# Reshaping a nanobody against an ABM domain-containing protein

The starting design is a nanobody that sits across a helix and a neighboring strand of its target, an ABM domain-containing protein.

Target sequence: MAEHYASGVWQVKLGNDDEFVERWKEFLQWSRENYPAMVVAKLLRDSGTAGHYISFSEWTDEASRNAWKQQPEFKARIGACVALCEDMRGADYELAATV

Starting nanobody: QVQLQESGGGLVQPGGSLRLSCAASGFTFNDYMMYWVRQAPEKGLEWVSTILSQYGLTYYKDSVKGRFTVSRDNAKNTLYLQMNSLKPEDAAQYYCAKRGPIGRGYTGSDLDSLYRGQGTQVTVSS

The two are predicted to dock like this:
């Protein structure tokens, strides 16, 4: 079942928003093409705080999510995103509820 | 109560090596990207290196790539900078730094918004 999530909280450097969104899209396009277990991925722009974004991806199984993070290409692509940021944190989550 | 204490600076000859350390306390070290910045006399702050707590990601100013290695020990709340092949232009006060809790003033002076320690002096001369 798709009950597993990966997330990111990103503070993008002033002036880097457009480039950051492009690098994030490239990263997740690669991710979805190579990991069918990633069923959805979203990047959300904070409407109240400039440069602040949250992202998440939904996964059908934990092992696939963990294997994704171990790939050298993962490090290269997420690194291109982080290079445009002042701050970034990733975290994993499990579904607690749906309505 | 955020404390950052740098150490390990000193006098070395060109081509020499130094290892800087930074002991951190008063915040959750593992949650923060950490920075090395430096300041030569009568100059502004200059970014040197950045390290994330995750994914093994490190970033370097071009002029120090291949010579400097940033690392961290999250269990010991300690940041390191291994500096090899030191040059006269590397002489500076070196600071370990982190982003402050209210670092949202993101105009072109984001180094000035970093929370840094007292620094440690690196001198390179024969």
């Amino acid at each position: 079942m798709a009950e597993h999530y990966a997330s990111g909280v990103w503070q993008v450097k002033l002036g880097n928003d457009d480039e950051f969104v492009e690098r994030w899209k490239e990263f997740l396009q690669w991710s979805r093409e190579n990991y069918p277990a990633m069923v959805v991925a979203k990047l959300l722009r904070d409407s109240g705080t400039a440069g602040h974004y949250i992202s998440f991806s939904e996964w059908t199984d934990e092992a696939s999510r963990n294997a994704w993070k171990q790939q050298p290409e993962f490090k290269a692509r997420i690194g291109a995103c982080v290079a445009l940021c002042e701050d970034m944190r990733g975290a994993d989550y499990e579904l607690a509820a749906t309505v | 109560q955020v404390q950052l204490q740098e150490s390990g600076g000193g006098l070395v000859q060109p081509g020499g090596s130094l290892r800087l350390s930074c002991a951190a306390s008063g915040f959750t070290f593992n949650d923060y990207m950490m920075y090395w910045v430096r300041q030569a006399p009568e100059k502004g702050l200059e970014w040197v290196s950045t390290i994330l707590s995750q994914y093994g990601l490190t970033y370097y100013k071009d002029s120090v790539k291949g010579r400097f290695t940033v690392s961290r020990d999250n269990a010991k709340n300690t940041l390191y900078l291994q500096m090899n092949s030191l040059k006269p232009e590397d002489a500076a006060q070196y600071y370990c730094a982190k982003r402050g809790p209210i670092g949202r003033g993101y105009t072109g002076s984001d180094l000035d918004s970093l929370y840094r320690g007292q620094g440690t002096q690196v001198t390179v001369s024969s």

All structures and binding outcomes here are computed, not measured. Residues are numbered sequentially along each chain rather than by an antibody scheme.

In the binder's CDR2 loop, L52, Y55, G56, L57 and Y59 cover the target helix from F74 to A83. Binder D31, M33, Y35 and Q54 follow the target strand from E86 to G90, and CDR3 residues R99 and Y106 meet target E86. Each round makes replacements in the baseline, the best binder so far.

## Round 1

What is the verdict on R99T? Strongly detrimental, by prediction. Binder R99 lies against target E86 and forms a salt bridge with it. Threonine is short and uncharged, so it probably cannot replace either interaction, and the variant has no reliable modelled pose.

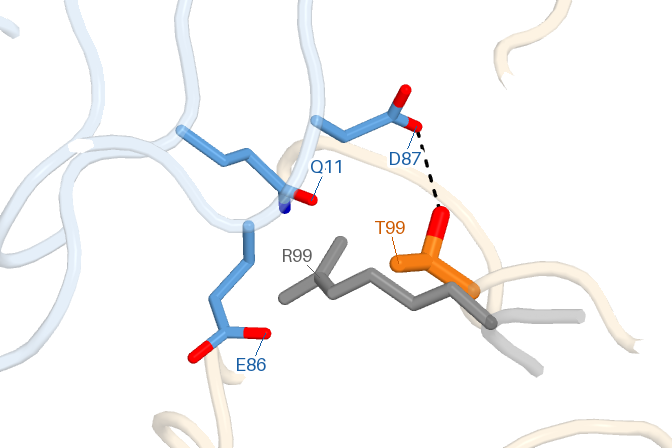
R99T near target Q11, E86 and D87, with the old side chain gray, the new one orange and target residues blue. Each close-up shows one of several predicted models, with close polar atoms joined by dashes; the discussion ignores those that don't recur across predictions.

## Round 2

Does M33Y/L52F weaken predicted binding? Yes, severely. Binder M33 rests on target E86 and D87, and binder L52 on target V82. Two aromatic rings may overcrowd this area, but the variant cannot be placed with confidence, and neither replacement can be blamed alone.

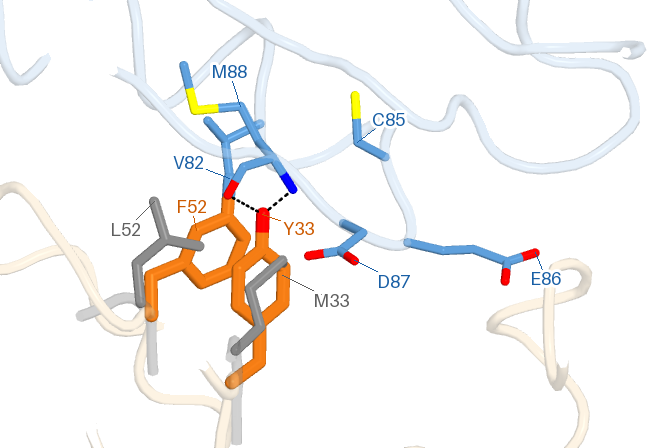
M33Y/L52F beside target V82 and C85 through M88.

## Round 3

Following G56Y, how does the binder compare with the baseline? It is predicted to bind far worse. The backbone of binder G56 hydrogen-bonds to target K75. A bulky tyrosine might distort this part of CDR2, though there is no trustworthy pose to confirm that.

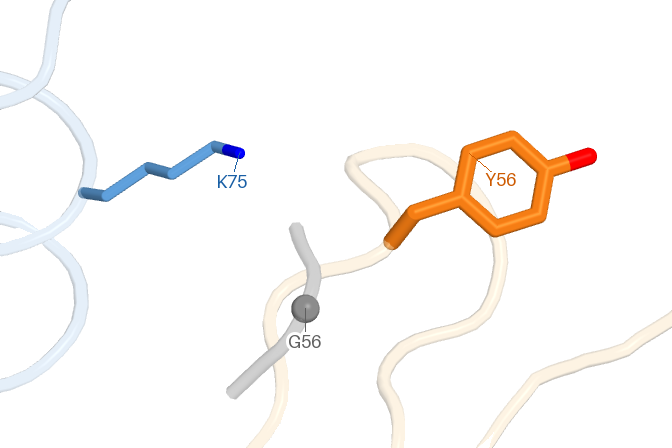
G56Y beside target K75.

## Round 4

True or false: M33K/Q54L/Y55L would favor binding? False; predicted binding falls sharply, and the placement becomes uncertain. In the baseline, binder M33 touches the target strand, Q54 hydrogen-bonds to the backbone of target G90, and Y55 nestles against target F74, I78 and M88. Adding a charge, removing an amide and losing a ring could each contribute.

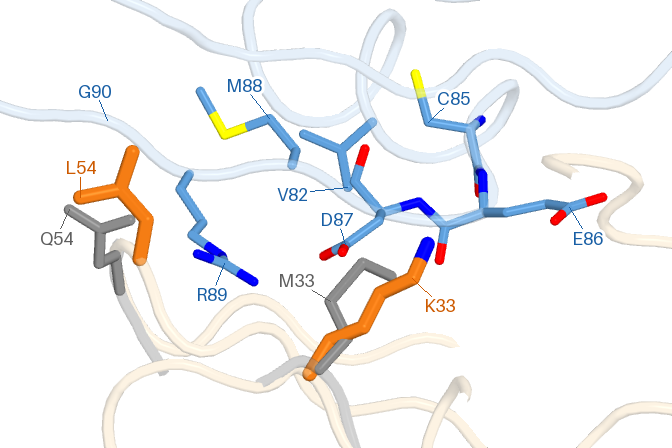
M33K/Q54L laid onto the earlier pose, with target V82 and C85 through G90.

## Round 5

Would dropping Y32H/R99Y mean missing a better binder? No, modelled binding declines steeply. Binder Y32 only grazes target R89, whereas binder R99 pairs with target E86. Losing that charge pair may matter, but with two replacements and no dependable pose, the cause stays open.

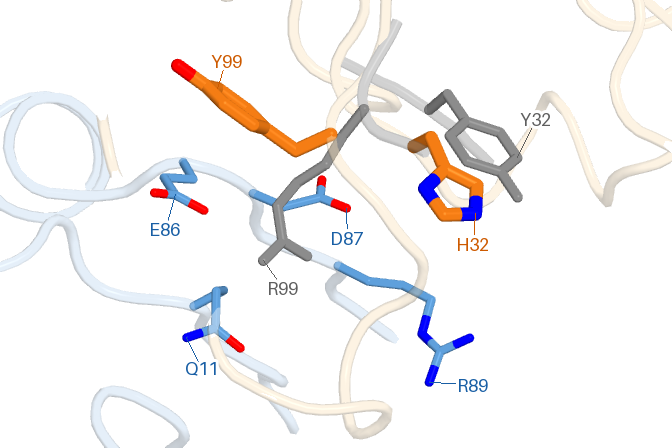
Y32H/R99Y near target Q11, E86, D87 and R89.

## Round 6

What is the verdict on Y35K/Y106K/G108V? Beneficial in the prediction, and all three replacements enter the baseline. Binder K35 keeps the tyrosine's hydrogen bond to the backbone of target E86 and adds a salt bridge to its acidic side chain. Binder Y106 had leaned on target Q11 and E86, while K106 merely brushes target T49. Binder V108 takes over that packing, where glycine made no lasting contact. Both the charge pair and the valine plausibly help, but their effects are not separated.

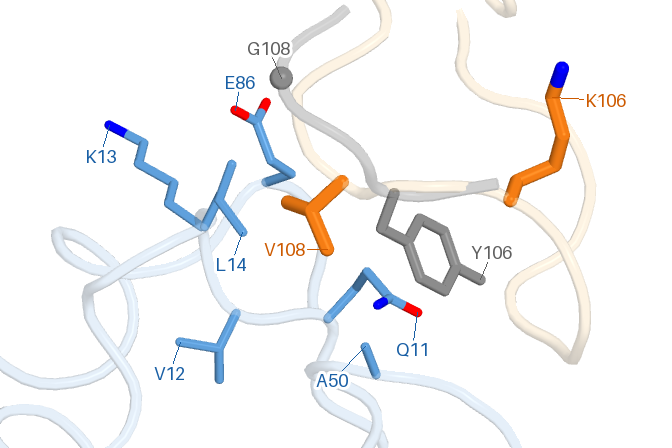
Y106K/G108V, with the old binder laid onto the new pose, near target Q11 through L14, A50 and E86.

## Round 7

Does G56D weaken binding? Yes, it is predicted to. Binder D56 retains glycine's backbone hydrogen bond to target K75 and adds a salt bridge, so the contacts do not explain the decline.

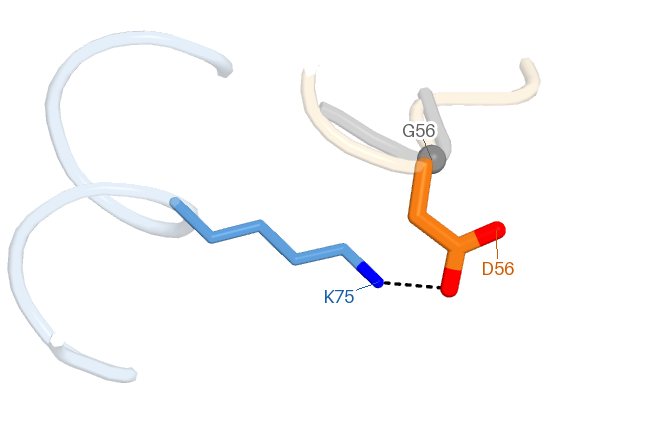
G56D beside target K75.

## Round 8

After Y32H/K35Y/R104F, how does the binder compare with the baseline? Its computed binding is much poorer, with no settled pose. Besides altering the light touch of binder Y32 on target R89, the replacements remove two salt bridges: binder K35 to target E86, and binder R104 to target D46. A poorer match to these acidic residues is a reasonable inference.

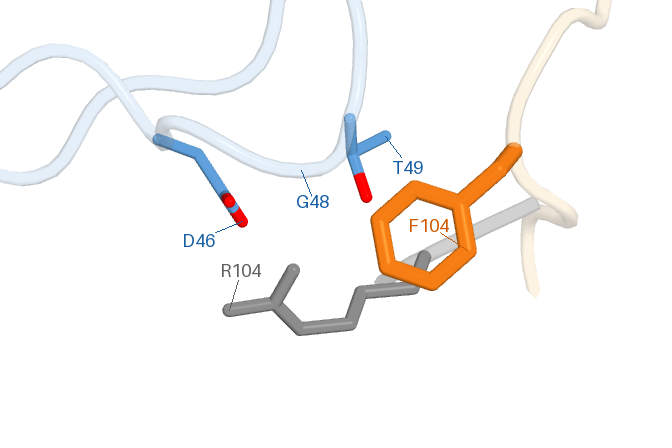
R104F laid onto the earlier pose, with target D46, G48 and T49.

## Round 9

True or false: G103P would favor binding? False; predicted binding is about the same, and the baseline stands. Binder G103 scarcely reaches target T49, and proline makes no persistent contact. This peripheral position seems to tolerate a stiffer backbone without profiting from it.

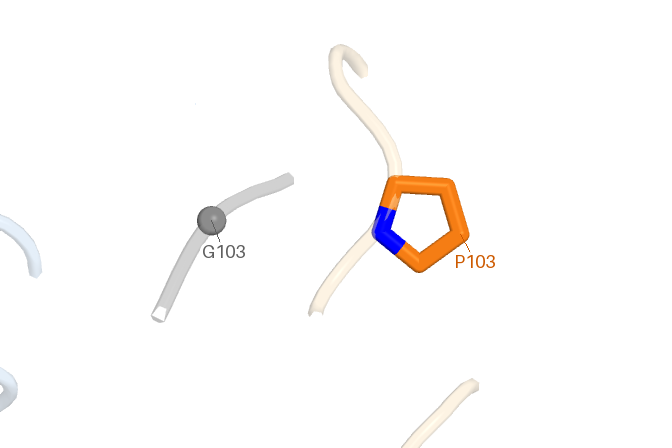
G103P, with the old binder laid onto the new pose and no target residue close enough to draw.

## Round 10

Would discarding D31S/V108T mean missing a better binder? No, predicted binding declines. Binder position 31 skims target R89 either way, but T108 loses valine's packing against target Q11 and E86. The pose shifts: binder G56 and L57 lose helix contacts, while M33 and Y55 gain other contacts. Threonine resembles valine in shape but is more polar, which suggests a nonpolar preference at 108, although D31S may contribute.

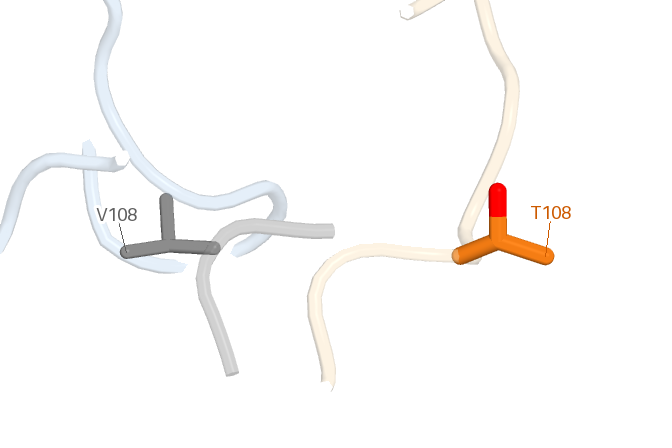
V108T, with the old binder laid onto the new pose and no target residue within drawing range.

## Round 11

What is the verdict on K35L/V108E? Highly detrimental to modelled binding, with no convincing pose. Leucine cannot reproduce the salt bridge from binder K35 to target E86. Glutamate puts a negative charge where binder V108 touched that same acid, so lost attraction and added repulsion are both plausible.

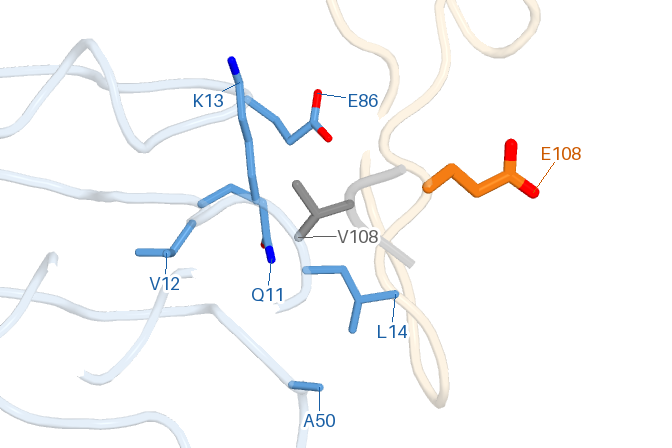
V108E near target Q11 through L14, A50 and E86.

## Round 12

Does M33D/Y59R/I102V weaken predicted binding? Yes, greatly, and the pose becomes unreliable. Aspartate at binder position 33 could repel target E86 and D87, which methionine had contacted. Binder Y59 had lain on target V82 and A83 while hydrogen-bonding to the G79 backbone, a role arginine may fill poorly. Shortening binder I102 could also loosen its contact with target Q11.

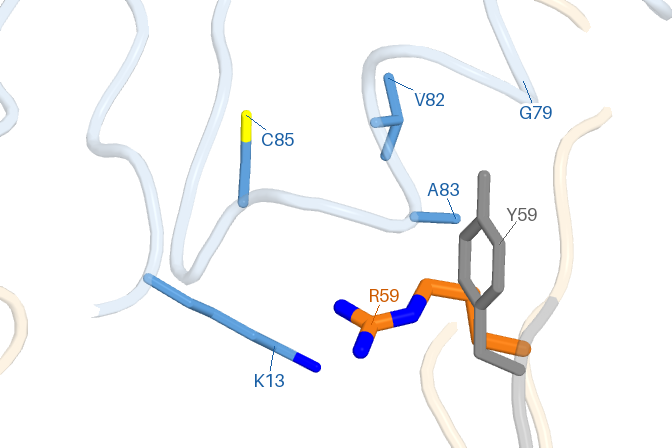
Y59R near target K13, G79, V82, A83 and C85.

## Round 13

Following Y55F, how does the binder compare with the baseline? It is expected to bind far worse. Either ring contacts target F74, I78 and M88, and binder R99 even gains a salt bridge to target D87. Only the hydroxyl is removed, so it appears important, but the contacts do not reveal why.

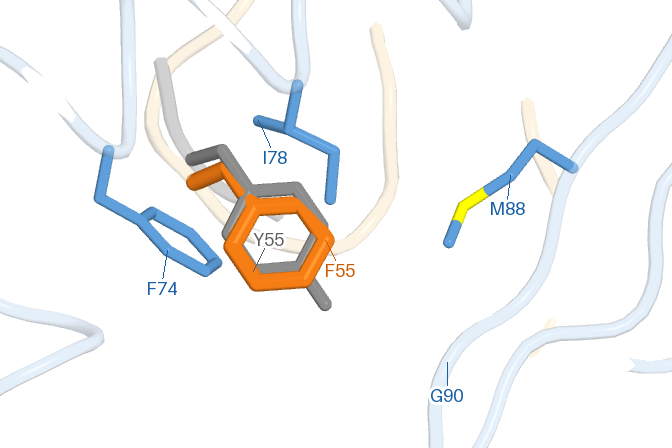
Y55F among target F74, I78, M88 and G90.

## Round 14

True or false: R99Y would favor binding? True, by prediction, and it joins the baseline. By now binder R99 rests on target E86 and D87 without its original salt bridge. Tyrosine preserves that packing and adds a hydrogen bond to E86. Elsewhere, binder I102 and R104 gain packing against target M88 and D46, while binder Y55 and L57 lose theirs against target M88 and V82.

R99Y fared badly in round 5, alongside Y32H and before K35 arrived. Perhaps K35 makes arginine's charge dispensable, or perhaps Y32H caused that earlier loss.

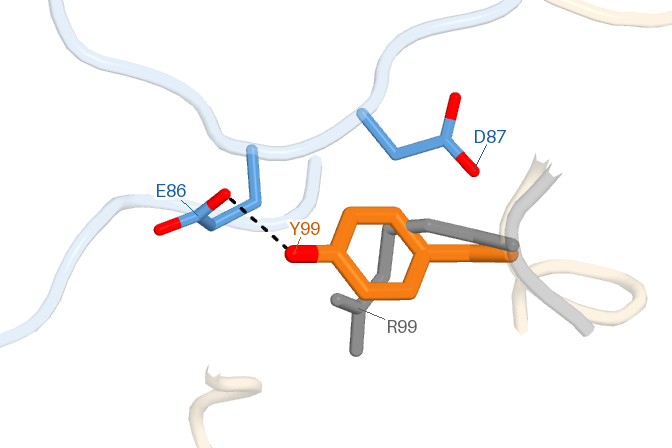
R99Y beside target E86 and D87.

## Round 15

Would skipping T107G mean missing a better binder? No, computed binding drops sharply. Binder T107 has only a glancing contact with target T49, and glycine has no steady one. Yet binder G56, L57 and I102 lose interactions with target K75, G79 and M88, respectively. Threonine may support a CDR3 shape that flexible glycine cannot hold.

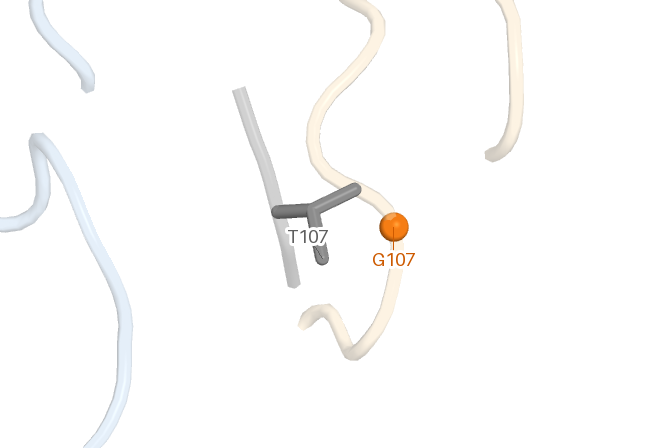
T107G, with no target residue near enough to draw.

## Round 16

What is the verdict on F29I/G56D? Beneficial for predicted binding, so both replacements are kept. Binder position 29 makes no stable target contact before or after, while D56 keeps the backbone hydrogen bond to target K75 and adds a salt bridge. Binder L52 and Y55 gain contact with target M88 as binder M33 loses it. Binder D31 trades its packing and salt bridge with target R89 for a backbone hydrogen bond.

G56D made the same salt bridge in round 7 and fared worse, so that bridge alone is an insufficient explanation. F29I, the presence of Y99, or their combination with D56 may be responsible.

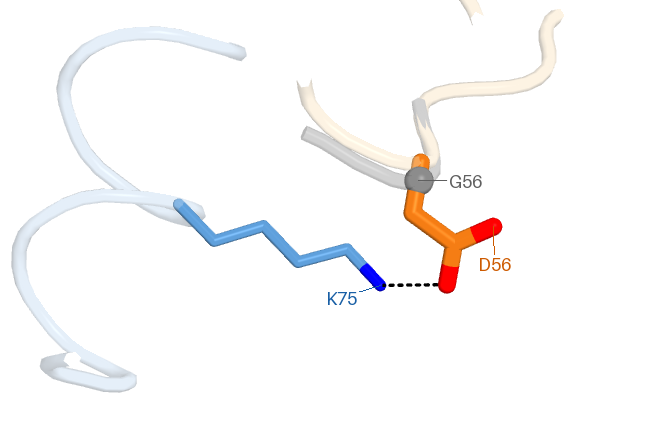
G56D next to target K75.

## What this target wants from a binder

The best design comes from round 16 and is predicted to bind far better than the start, with a confidently modelled interface. It carries F29I/Y35K/G56D/R99Y/Y106K/G108V.

Final nanobody: QVQLQESGGGLVQPGGSLRLSCAASGFTINDYMMKWVRQAPEKGLEWVSTILSQYDLTYYKDSVKGRFTVSRDNAKNTLYLQMNSLKPEDAAQYYCAKYGPIGRGKTVSDLDSLYRGQGTQVTVSS

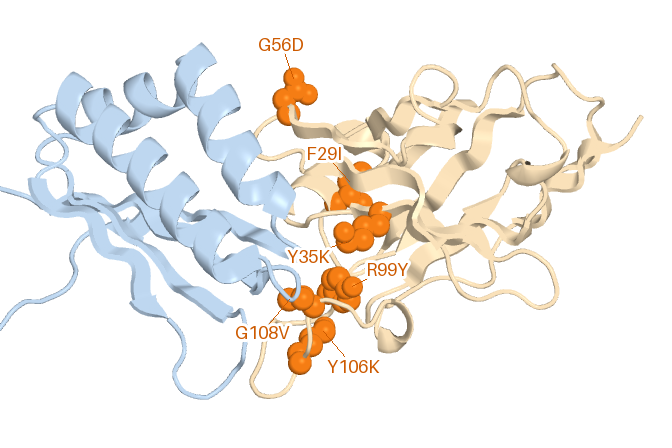
The final complex, with the target pale blue, the binder pale orange and side chains that differ from the start as orange spheres.

Around target E86, the predictions favor a mixture of binder side chains: a positive lysine at 35, a hydrogen-bonding tyrosine at 99 alongside it, and a nonpolar valine at 108 that also covers target Q11 through L14. Binder M33 and Q54 continue along the strand, and R104 pairs with target D46. On the helix, the favored binder keeps leucines at 52 and 57 and tyrosines at 55 and 59. Many of these preferences rest on grouped replacements, and aspartate at 56 is favored only in the company of I29 and Y99.

The predictions argue against removing the hydroxyl of binder Y55, or placing tyrosine at 56, threonine at 99 or glycine at 107. More tentatively, they discourage acidic side chains facing target E86 and D87, and aromatic rings at binder positions 33 and 52 together.